Interviewer: How does this 94-residue minibinder sit on its target, a PF09951 family protein from Actinomycetes?

The target is: MEHIEFIPKAGACLATRNVIEQKGLVRWMVRGESQVPADNGWQIMSHIDTSDYLNDSSNWQIVDFNDLCAIEPALIGIWDMPRV

The starting binder is: MKKKLSKKELLKIKKKEYKEIKKELKKFAEEIEEEEEDDEEFLKIIVNAPNDEENKEKLEKLVEKLEKKYPNFRVFAILLEPKEGYSITIYIPN

A model of the two together, with the target as the first chain:
């Protein structure tokens, strides 16, 4: 099976380039209000992301949440935490 | 490669390791709430601590130490209340 949908209809989220490029480990997470139905509200950050890095919007990407689950399988177990 | 332990023996070892990890996390935060899922492979620990730069550095040092000692555990910080202050949620999968 080439594509795995770990969580049906999990939607999209924001993640930093350091997470997506696997330069850092997923560490810091927050779930806010989504602005569109496809957005699940997660913001996923790595342990090396500094405040200046996070404040630069060019360091963020919209990604499929299931693609992040392939990088960090533990996200499957925590994705449905309450929104803030 | 080594001996195959029974399910009961593995669960006993896991519970001991979780207790030790919880003790280390209590040194970091004043307040811990636990949620366990029915699946024995997951343990969720909710830690309420201020999310400032000093606590982020302390958490990263603690997590680095834990991951070297227990390489099968992962620790995450979930920021639940960014507007009014910070709650850090640590999820420790099996």
């Amino acid at each position: 099976m080439e594509h795995i949908e770990f969580i049906p209809k999990a939607g999209a989220c924001l993640a930093t380039r350091n997470v997506i490029e696997q330069k850092g480990l997923v560490r810091w997470m927050v779930r806010g209000e989504s602005q569109v139905p496809a957005d699940n509200g997660w913001q996923i950050m790595s342990h090396i992301d500094t405040s200046d890095y996070l404040n630069d919007s060019s360091n963020w990407q919209i990604v499929d949440f299931n693609d992040l689950c392939a990088i960090e399988p533990a996200l499957i177990g925590i994705w449905d935490m309450p929104r803030v | 490669m080594k001996k195959k332990l029974s399910k009961k023996e593995l669960l006993k070892i896991k519970k001991k390791e979780y207790k030790e990890i919880k003790k280390e996390l209590k040194k970091f935060a004043e307040e811990i709430e636990e949620e366990e899922e029915d699946d024995e492979e997951f343990l969720k620990i909710i830690v309420n601590a201020p999310n400032d730069e000093e606590n982020k550095e302390k958490l990263e040092k603690l997590v680095e130490k834990l991951e070297k000692k227990y390489p099968n555990f992962r620790v995450f910080a979930i920021l639940l209340e960014p507007k009014e202050g910070y709650s850090i949620t640590i999820y420790i999968p099996n």

Designer: All structures and binding effects here are predicted rather than measured. The binder's third strand pairs with the target's strand at Arg27 to Met29, setting binder Phe76 and Ile78 against a largely hydrophobic patch. Its third helix covers target Arg27 and Trp28. Each candidate is built on and compared with the best design so far, the reference. Replacements are always in the binder.

Interviewer: What does alanine 77 to valine do?

Designer: Ala77 makes backbone hydrogen bonds with target Arg27 and Met29 and touches Trp28. The replacement is predicted to boost binding greatly, so this becomes the reference. Valine keeps those contacts, while binder Arg74 gains target Leu25 and Val26. A beta-branched side chain probably steadies the pairing strand.

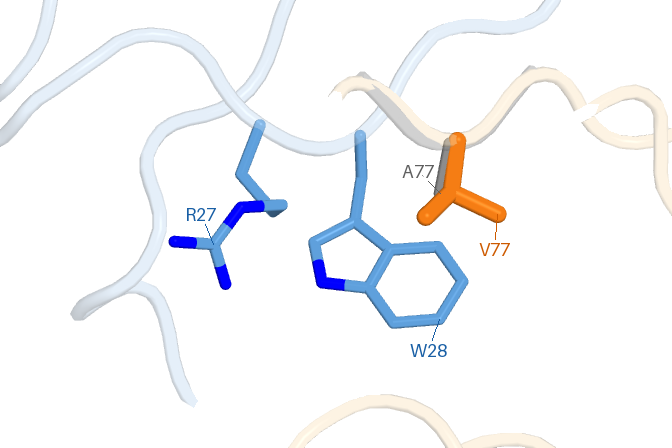
Alanine 77 to valine beside target Arg27 and Trp28, with the old side chain gray, the new orange and the target blue. Here and below, any dashes link polar atoms that lie close in one sampled model; the description keeps to bonds found in a majority of the models.

Interviewer: And leucine 59 to lysine, glutamate 67 to glutamine and arginine 74 to serine?

Designer: Leu59 touches target Trp28, while Glu67 and Arg74 form salt bridges with target Arg27 and Glu72 respectively. The candidate scores far below the reference. No reliable pose emerges, though removing both bridges and a hydrophobic contact is a plausible cause.

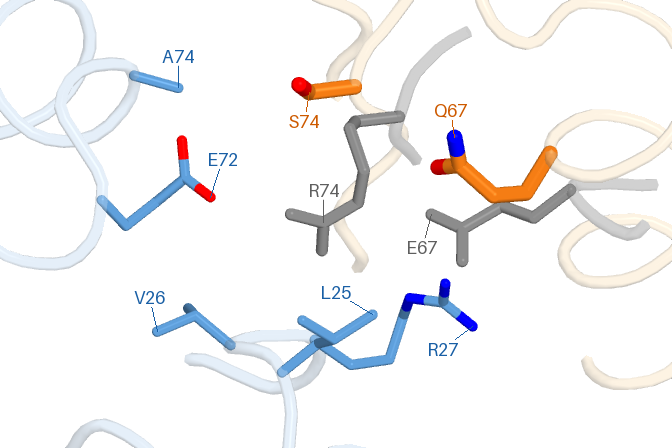
Arginine 74 to serine and glutamate 67 to glutamine, near target Arg27 and Glu72.

Interviewer: What about valine 77 to alanine with leucine 80 to histidine?

Designer: Val77 pairs with the target strand and touches its Trp28; Leu80 grazes target Val84. Together the replacements are predicted to be strongly deleterious. The binder's placement is uncertain, but giving up the valine probably contributes.

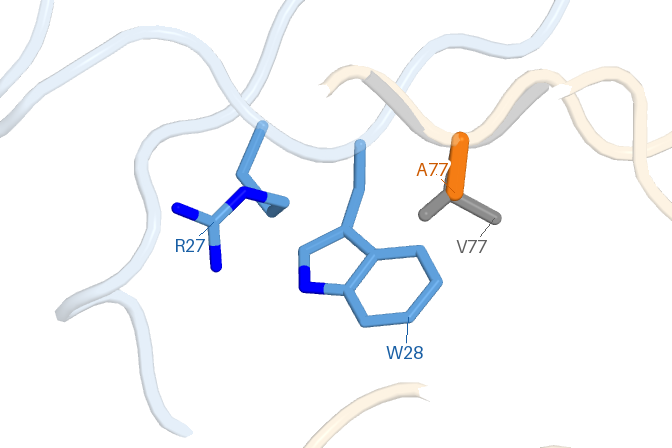
Valine 77 to alanine, beside target Arg27 and Trp28.

Interviewer: Leucine 80 to glutamate, threonine 89 to valine and tyrosine 91 to histidine?

Designer: On the target, Leu80 brushes Val84, Thr89 meets Ile78 and Tyr91 meets Ala74. This set is predicted to be beneficial, and all three carry forward. Glu80 forms salt bridges with target Arg31 and Arg83, Val89 adds target Met81, and His91 keeps Ala74. Binder Phe42 also gains target Ile78 and Met81. Charge pairing and hydrophobic packing may both help.

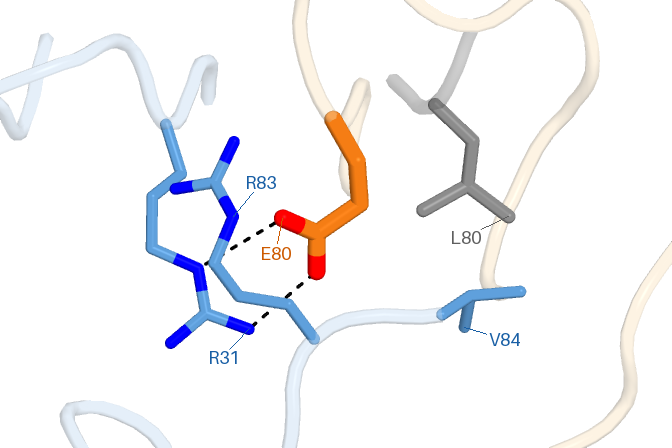
Leucine 80 to glutamate, with target Arg31, Arg83 and Val84.

Interviewer: How does leucine 79 to histidine fare?

Designer: Leu79 rests against target Val30 and bonds through its backbone to Met29 and Arg31. The replacement is predicted to be neutral, so the reference stands. Histidine loses Val30 but keeps the backbone bonds, suggesting that this side-chain contact is dispensable.

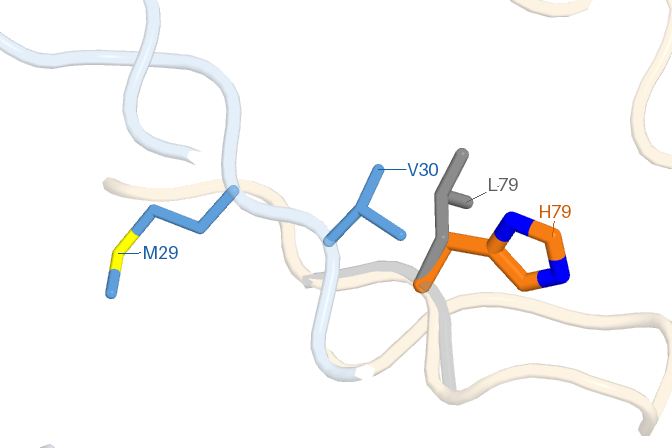
Leucine 79 to histidine, beside target Met29 and Val30.

Interviewer: Take phenylalanine 76 to tyrosine, glutamate 80 to alanine and tyrosine 86 to leucine.

Designer: Phe76 nestles among target Val26, Met29, Glu72, Ala74 and Ile78. Glu80 bridges the two target arginines, and Tyr86 touches target Trp28. The combination is expected to reduce affinity sharply. Tyr76 keeps its packing and adds a hydrogen bond to Glu72, but Ala80 and Leu86 lose their partners, which probably outweighs any gain.

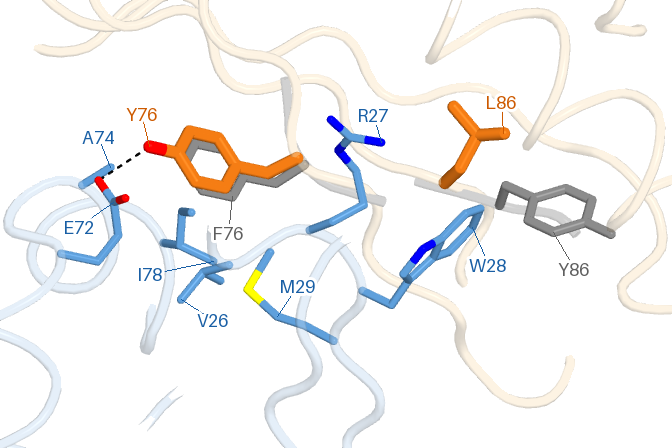
Phenylalanine 76 to tyrosine and tyrosine 86 to leucine, with target Trp28, Met29 and Glu72.

Interviewer: And glutamate 35 to aspartate, phenylalanine 42 to histidine and histidine 91 to asparagine?

Designer: Glu35 has no lasting target contact. Phe42 covers target Ala74, Gly77, Ile78 and Met81, and His91 also touches Ala74. This candidate scores far below the reference. Asn91 retains Ala74, but His42 only skims Gly77, so a smaller, polar ring may suit that hydrophobic surface poorly.

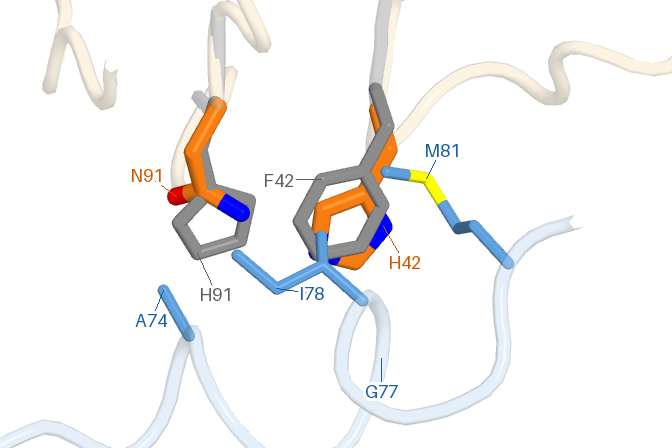
Phenylalanine 42 to histidine and histidine 91 to asparagine, near target Ala74, Gly77, Ile78 and Met81.

Interviewer: What of phenylalanine 76 to aspartate, glutamate 81 to tryptophan and serine 87 to leucine?

Designer: Phe76 occupies the hydrophobic patch, Glu81 contacts target Val30, Arg31 and Arg83, and Ser87 grazes target Val84. These replacements are predicted to diminish binding severely. There is no dependable pose, but aspartate would plausibly be unwelcome among hydrophobic residues and beside target Glu72.

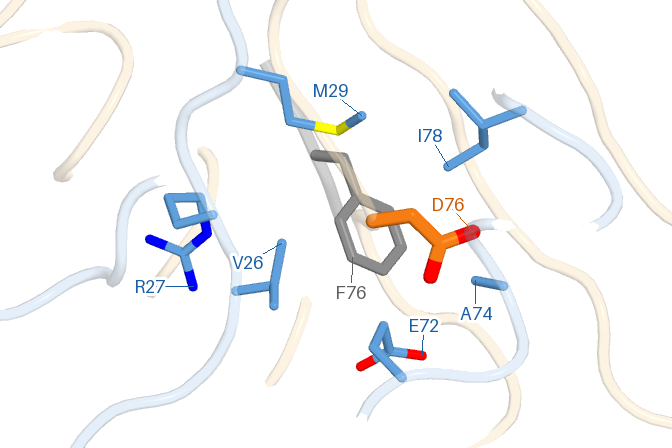
Phenylalanine 76 to aspartate, laid onto the earlier design's pose near target Val26, Met29 and Glu72.

Interviewer: Glutamate 60 to arginine with leucine 79 to arginine?

Designer: Glu60 forms a salt bridge with target Arg27 and a hydrogen bond with Trp28; Leu79 lies against target Val30. The pair is predicted to be neutral and is not kept. Arg60 gives up those bonds but leans on Trp28, while Arg79 preserves the leucine's contacts. The new packing may offset the lost bridge.

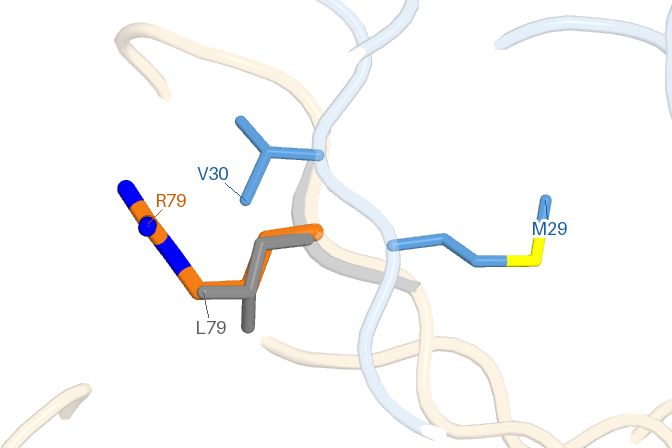
Leucine 79 to arginine, beside target Met29 and Val30.

Interviewer: How about glutamate 60 to aspartate with valine 63 to tyrosine?

Designer: Both original residues lie against target Arg27, with Glu60 also bonding to Trp28. The candidate scores far below the reference. Asp60 scarcely reaches Trp28, Tyr63 only brushes Arg27, and binder Lys56 and Tyr86 leave Trp28. Shortening one side chain while enlarging its neighbour may unseat the helix.

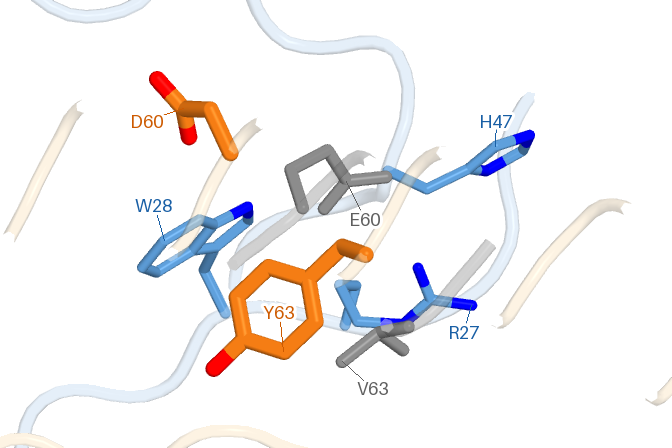
Glutamate 60 to aspartate and valine 63 to tyrosine, with target Arg27, Trp28 and His47.

Interviewer: Consider lysine 44 to glutamate, phenylalanine 76 to leucine and valine 77 to alanine.

Designer: Lys44 bonds to the backbone of target Pro82, Phe76 fills the patch, and Val77 pairs with the target strand. The set is predicted to be highly deleterious. Glu44 loses its bond, Leu76 misses target Glu72 and Ile78, and binder Phe42 sheds most of its packing. Strand pairing survives, so thinner packing and the missing valine are likely contributors.

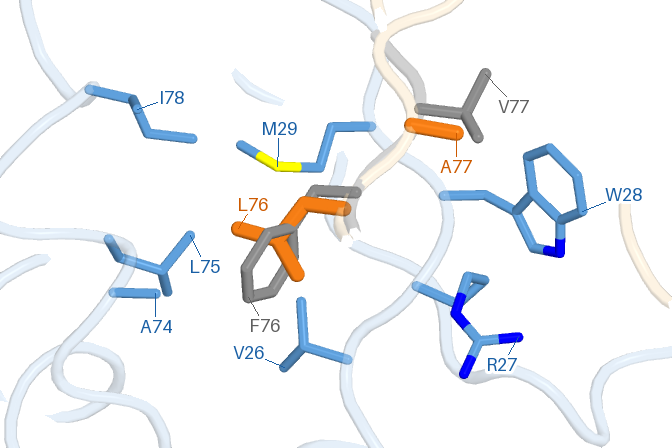
Phenylalanine 76 to leucine and valine 77 to alanine, with target Trp28, Met29 and Ile78.

Interviewer: And leucine 79 to alanine with histidine 91 to leucine?

Designer: Leu79 touches target Val30, and His91 target Ala74. This pair is expected to reduce affinity greatly. Ala79 keeps only its backbone bonds, Leu91 shifts to target Ile78, and binder Phe42 loses target Ala74, Gly77 and Ile78. Leu91 may crowd Phe42, though neither replacement is seen alone.

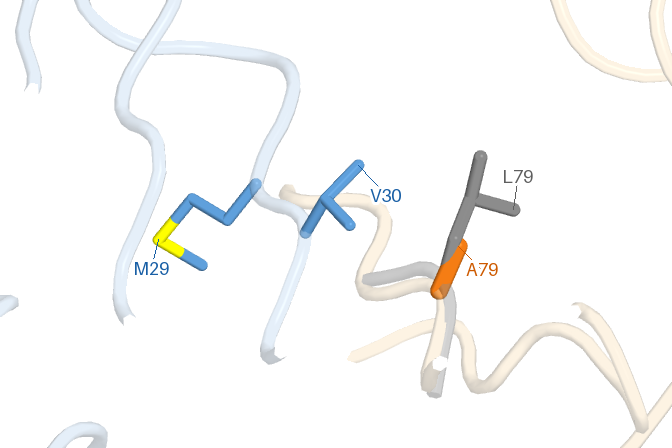
Leucine 79 to alanine, beside target Met29 and Val30.

Interviewer: Lysine 44 to glutamate, arginine 74 to isoleucine and phenylalanine 76 to glutamine?

Designer: Lys44 bonds to target Pro82, Arg74 engages target Leu25, Val26 and Glu72, and Phe76 sits in the patch. The result scores far below the reference. Glu44 and Ile74 hardly reach the target. Gln76 bonds to the Val26 backbone but packs only against target Met29, probably a poor exchange for an aromatic ring.

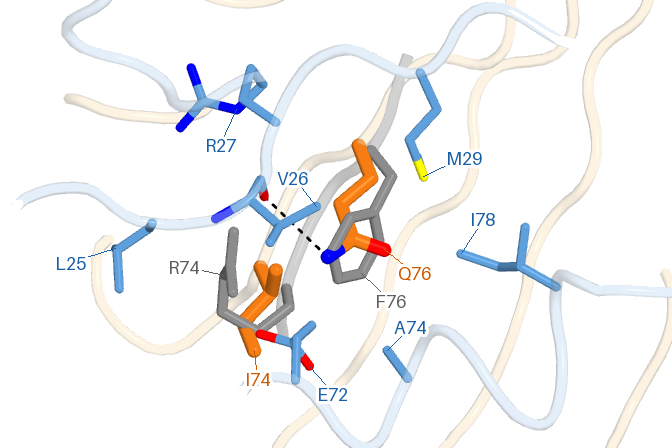
Phenylalanine 76 to glutamine and arginine 74 to isoleucine, near target Val26, Met29 and Glu72.

Interviewer: What does glutamate 67 to arginine do alone?

Designer: Glu67 forms a salt bridge with target Arg27. Reversing its charge is predicted to diminish binding sharply. Arg67 puts a positive charge beside Arg27, and binder Arg74 loses its bond to target Val26. Attraction turning into repulsion is the likely explanation.

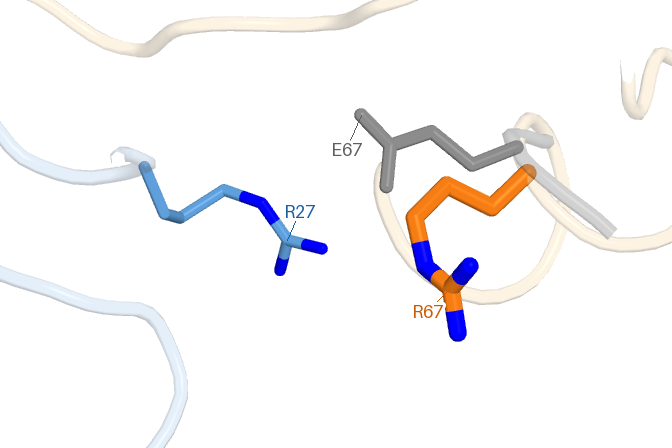
Glutamate 67 to arginine, beside target Arg27.

Interviewer: And glutamate 60 to aspartate, arginine 74 to tryptophan and histidine 91 to tyrosine?

Designer: On the target, Glu60 holds Arg27 and Trp28, Arg74 engages Leu25, Val26 and Glu72, and His91 meets Ala74. The trio is predicted to be strongly deleterious. Asp60 still bridges Arg27 and Tyr91 keeps Ala74, but Trp74 retains only Leu25. Its lost polar bonds may matter, as may binder Lys56 and Tyr86 leaving Trp28.

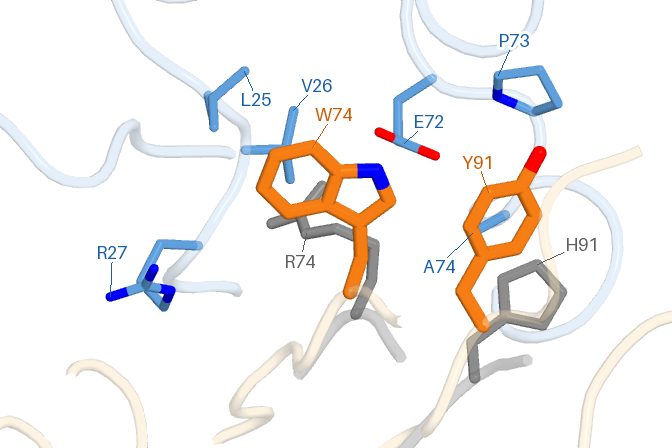
Arginine 74 to tryptophan and histidine 91 to tyrosine, near target Leu25, Glu72 and Ala74.

Interviewer: How about glutamate 81 to tryptophan with lysine 83 to isoleucine?

Designer: In this binder loop, Glu81 contacts target Val30, Arg31 and Arg83, while Lys83 bonds to target Val84. The candidate scores about level with the reference, which stays. Both new residues make only glancing contact, suggesting that the loop contributes little.

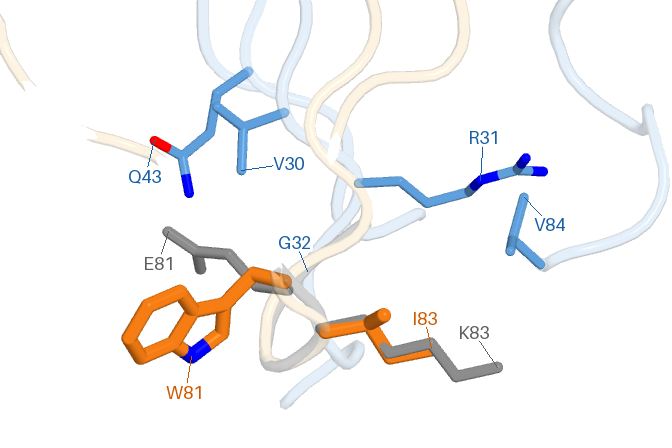
Glutamate 81 to tryptophan and lysine 83 to isoleucine, with target Val30, Arg31 and Val84.

Interviewer: Arginine 74 to tyrosine with leucine 79 to phenylalanine?

Designer: Arg74 bridges target Glu72 and contacts Leu25 and Val26; Leu79 touches target Val30. The pair is expected to reduce affinity. Phe79 adds target Trp28, but binder Lys56 and Leu59 lose it, and Tyr74 finds no stable partner. Losing the arginine's interactions probably contributes.

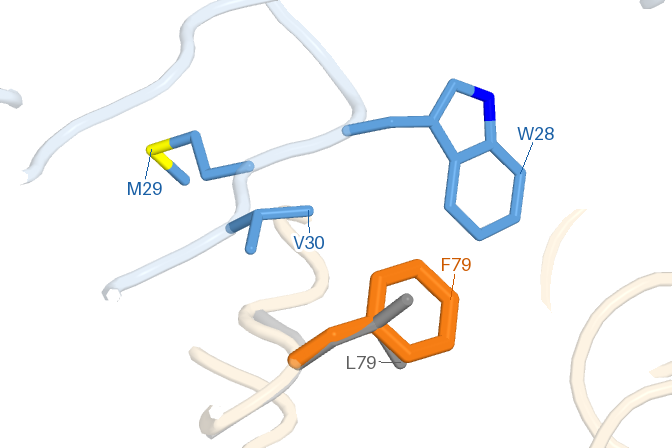
Leucine 79 to phenylalanine, with target Trp28, Met29 and Val30.

Interviewer: What about leucine 59 to glutamine with phenylalanine 76 to lysine?

Designer: Leu59 rests on target Trp28, and Phe76 on the patch around target Met29. This scores far below the reference. The binder cannot be placed reliably; presumably polar side chains suit these hydrophobic sites poorly.

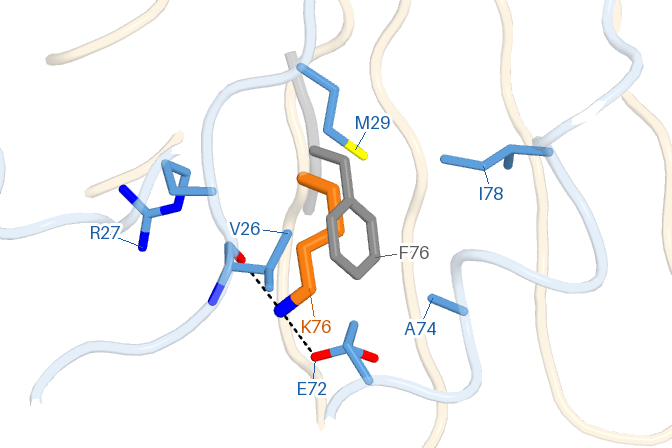
Phenylalanine 76 to lysine, near target Val26, Met29 and Ile78.

Interviewer: And isoleucine 21 to phenylalanine with leucine 79 to histidine?

Designer: Ile21, in the second helix, has no persistent target contact; Leu79 touches target Val30. The pair is expected to enhance affinity and becomes the reference. His79 keeps just its backbone bonds, and Phe21 gains no target partner. Since histidine alone is neutral, Phe21 seems responsible, by itself or with His79, but the contacts do not explain why.

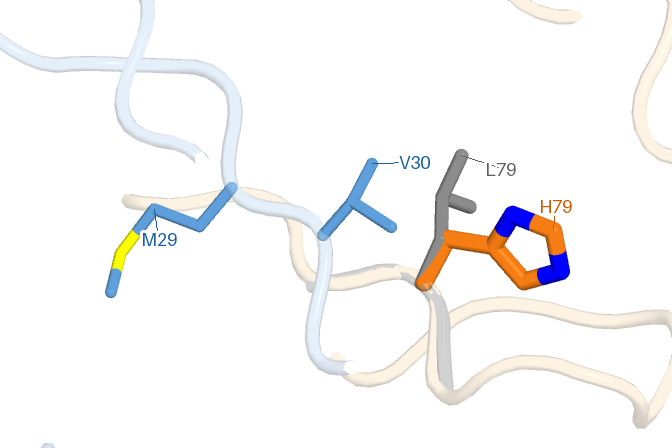
Leucine 79 to histidine, beside target Met29 and Val30.

Interviewer: Which design is best overall?

Designer: That candidate, which scores far above the start and carries Phe21, Val77, His79, Glu80, Val89 and His91.

Its sequence is: MKKKLSKKELLKIKKKEYKEFKKELKKFAEEIEEEEEDDEEFLKIIVNAPNDEENKEKLEKLVEKLEKKYPNFRVFVIHEEPKEGYSIVIHIPN

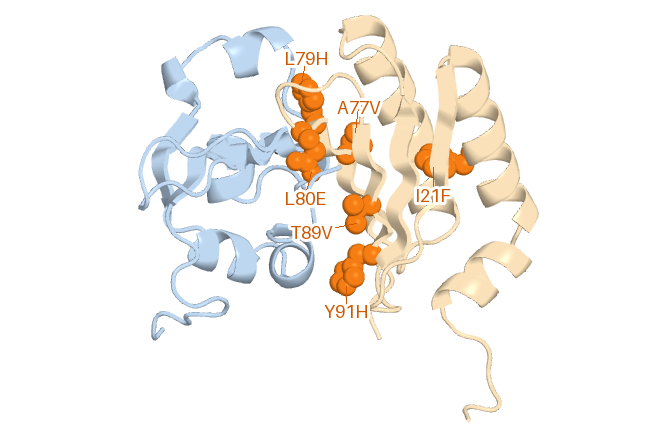
The final complex, target pale blue and binder pale orange, with side chains that differ from the start as orange spheres.

Interviewer: So what does this target want from a binder?

Designer: The predictions favor a strand paired along target Arg27 to Arg31, with valine over alanine at binder position 77. They favor hydrophobic cover: binder Phe76, Phe42 and Val89 across the surface around target Ile78, and binder Leu59 on target Trp28. Around that core they favor complementary charges, with binder Glu67 facing target Arg27, binder Arg74 facing target Glu72, and binder Glu80 facing target Arg31 and Arg83.

Binder position 79 and the loop at 81 and 83 appear more tolerant. The evidence is cleanest at 67 and 77, since most other replacements come in groups. The predictions argue against a positive charge at 67, giving up those salt bridges, or putting smaller or polar side chains at 42 and 76.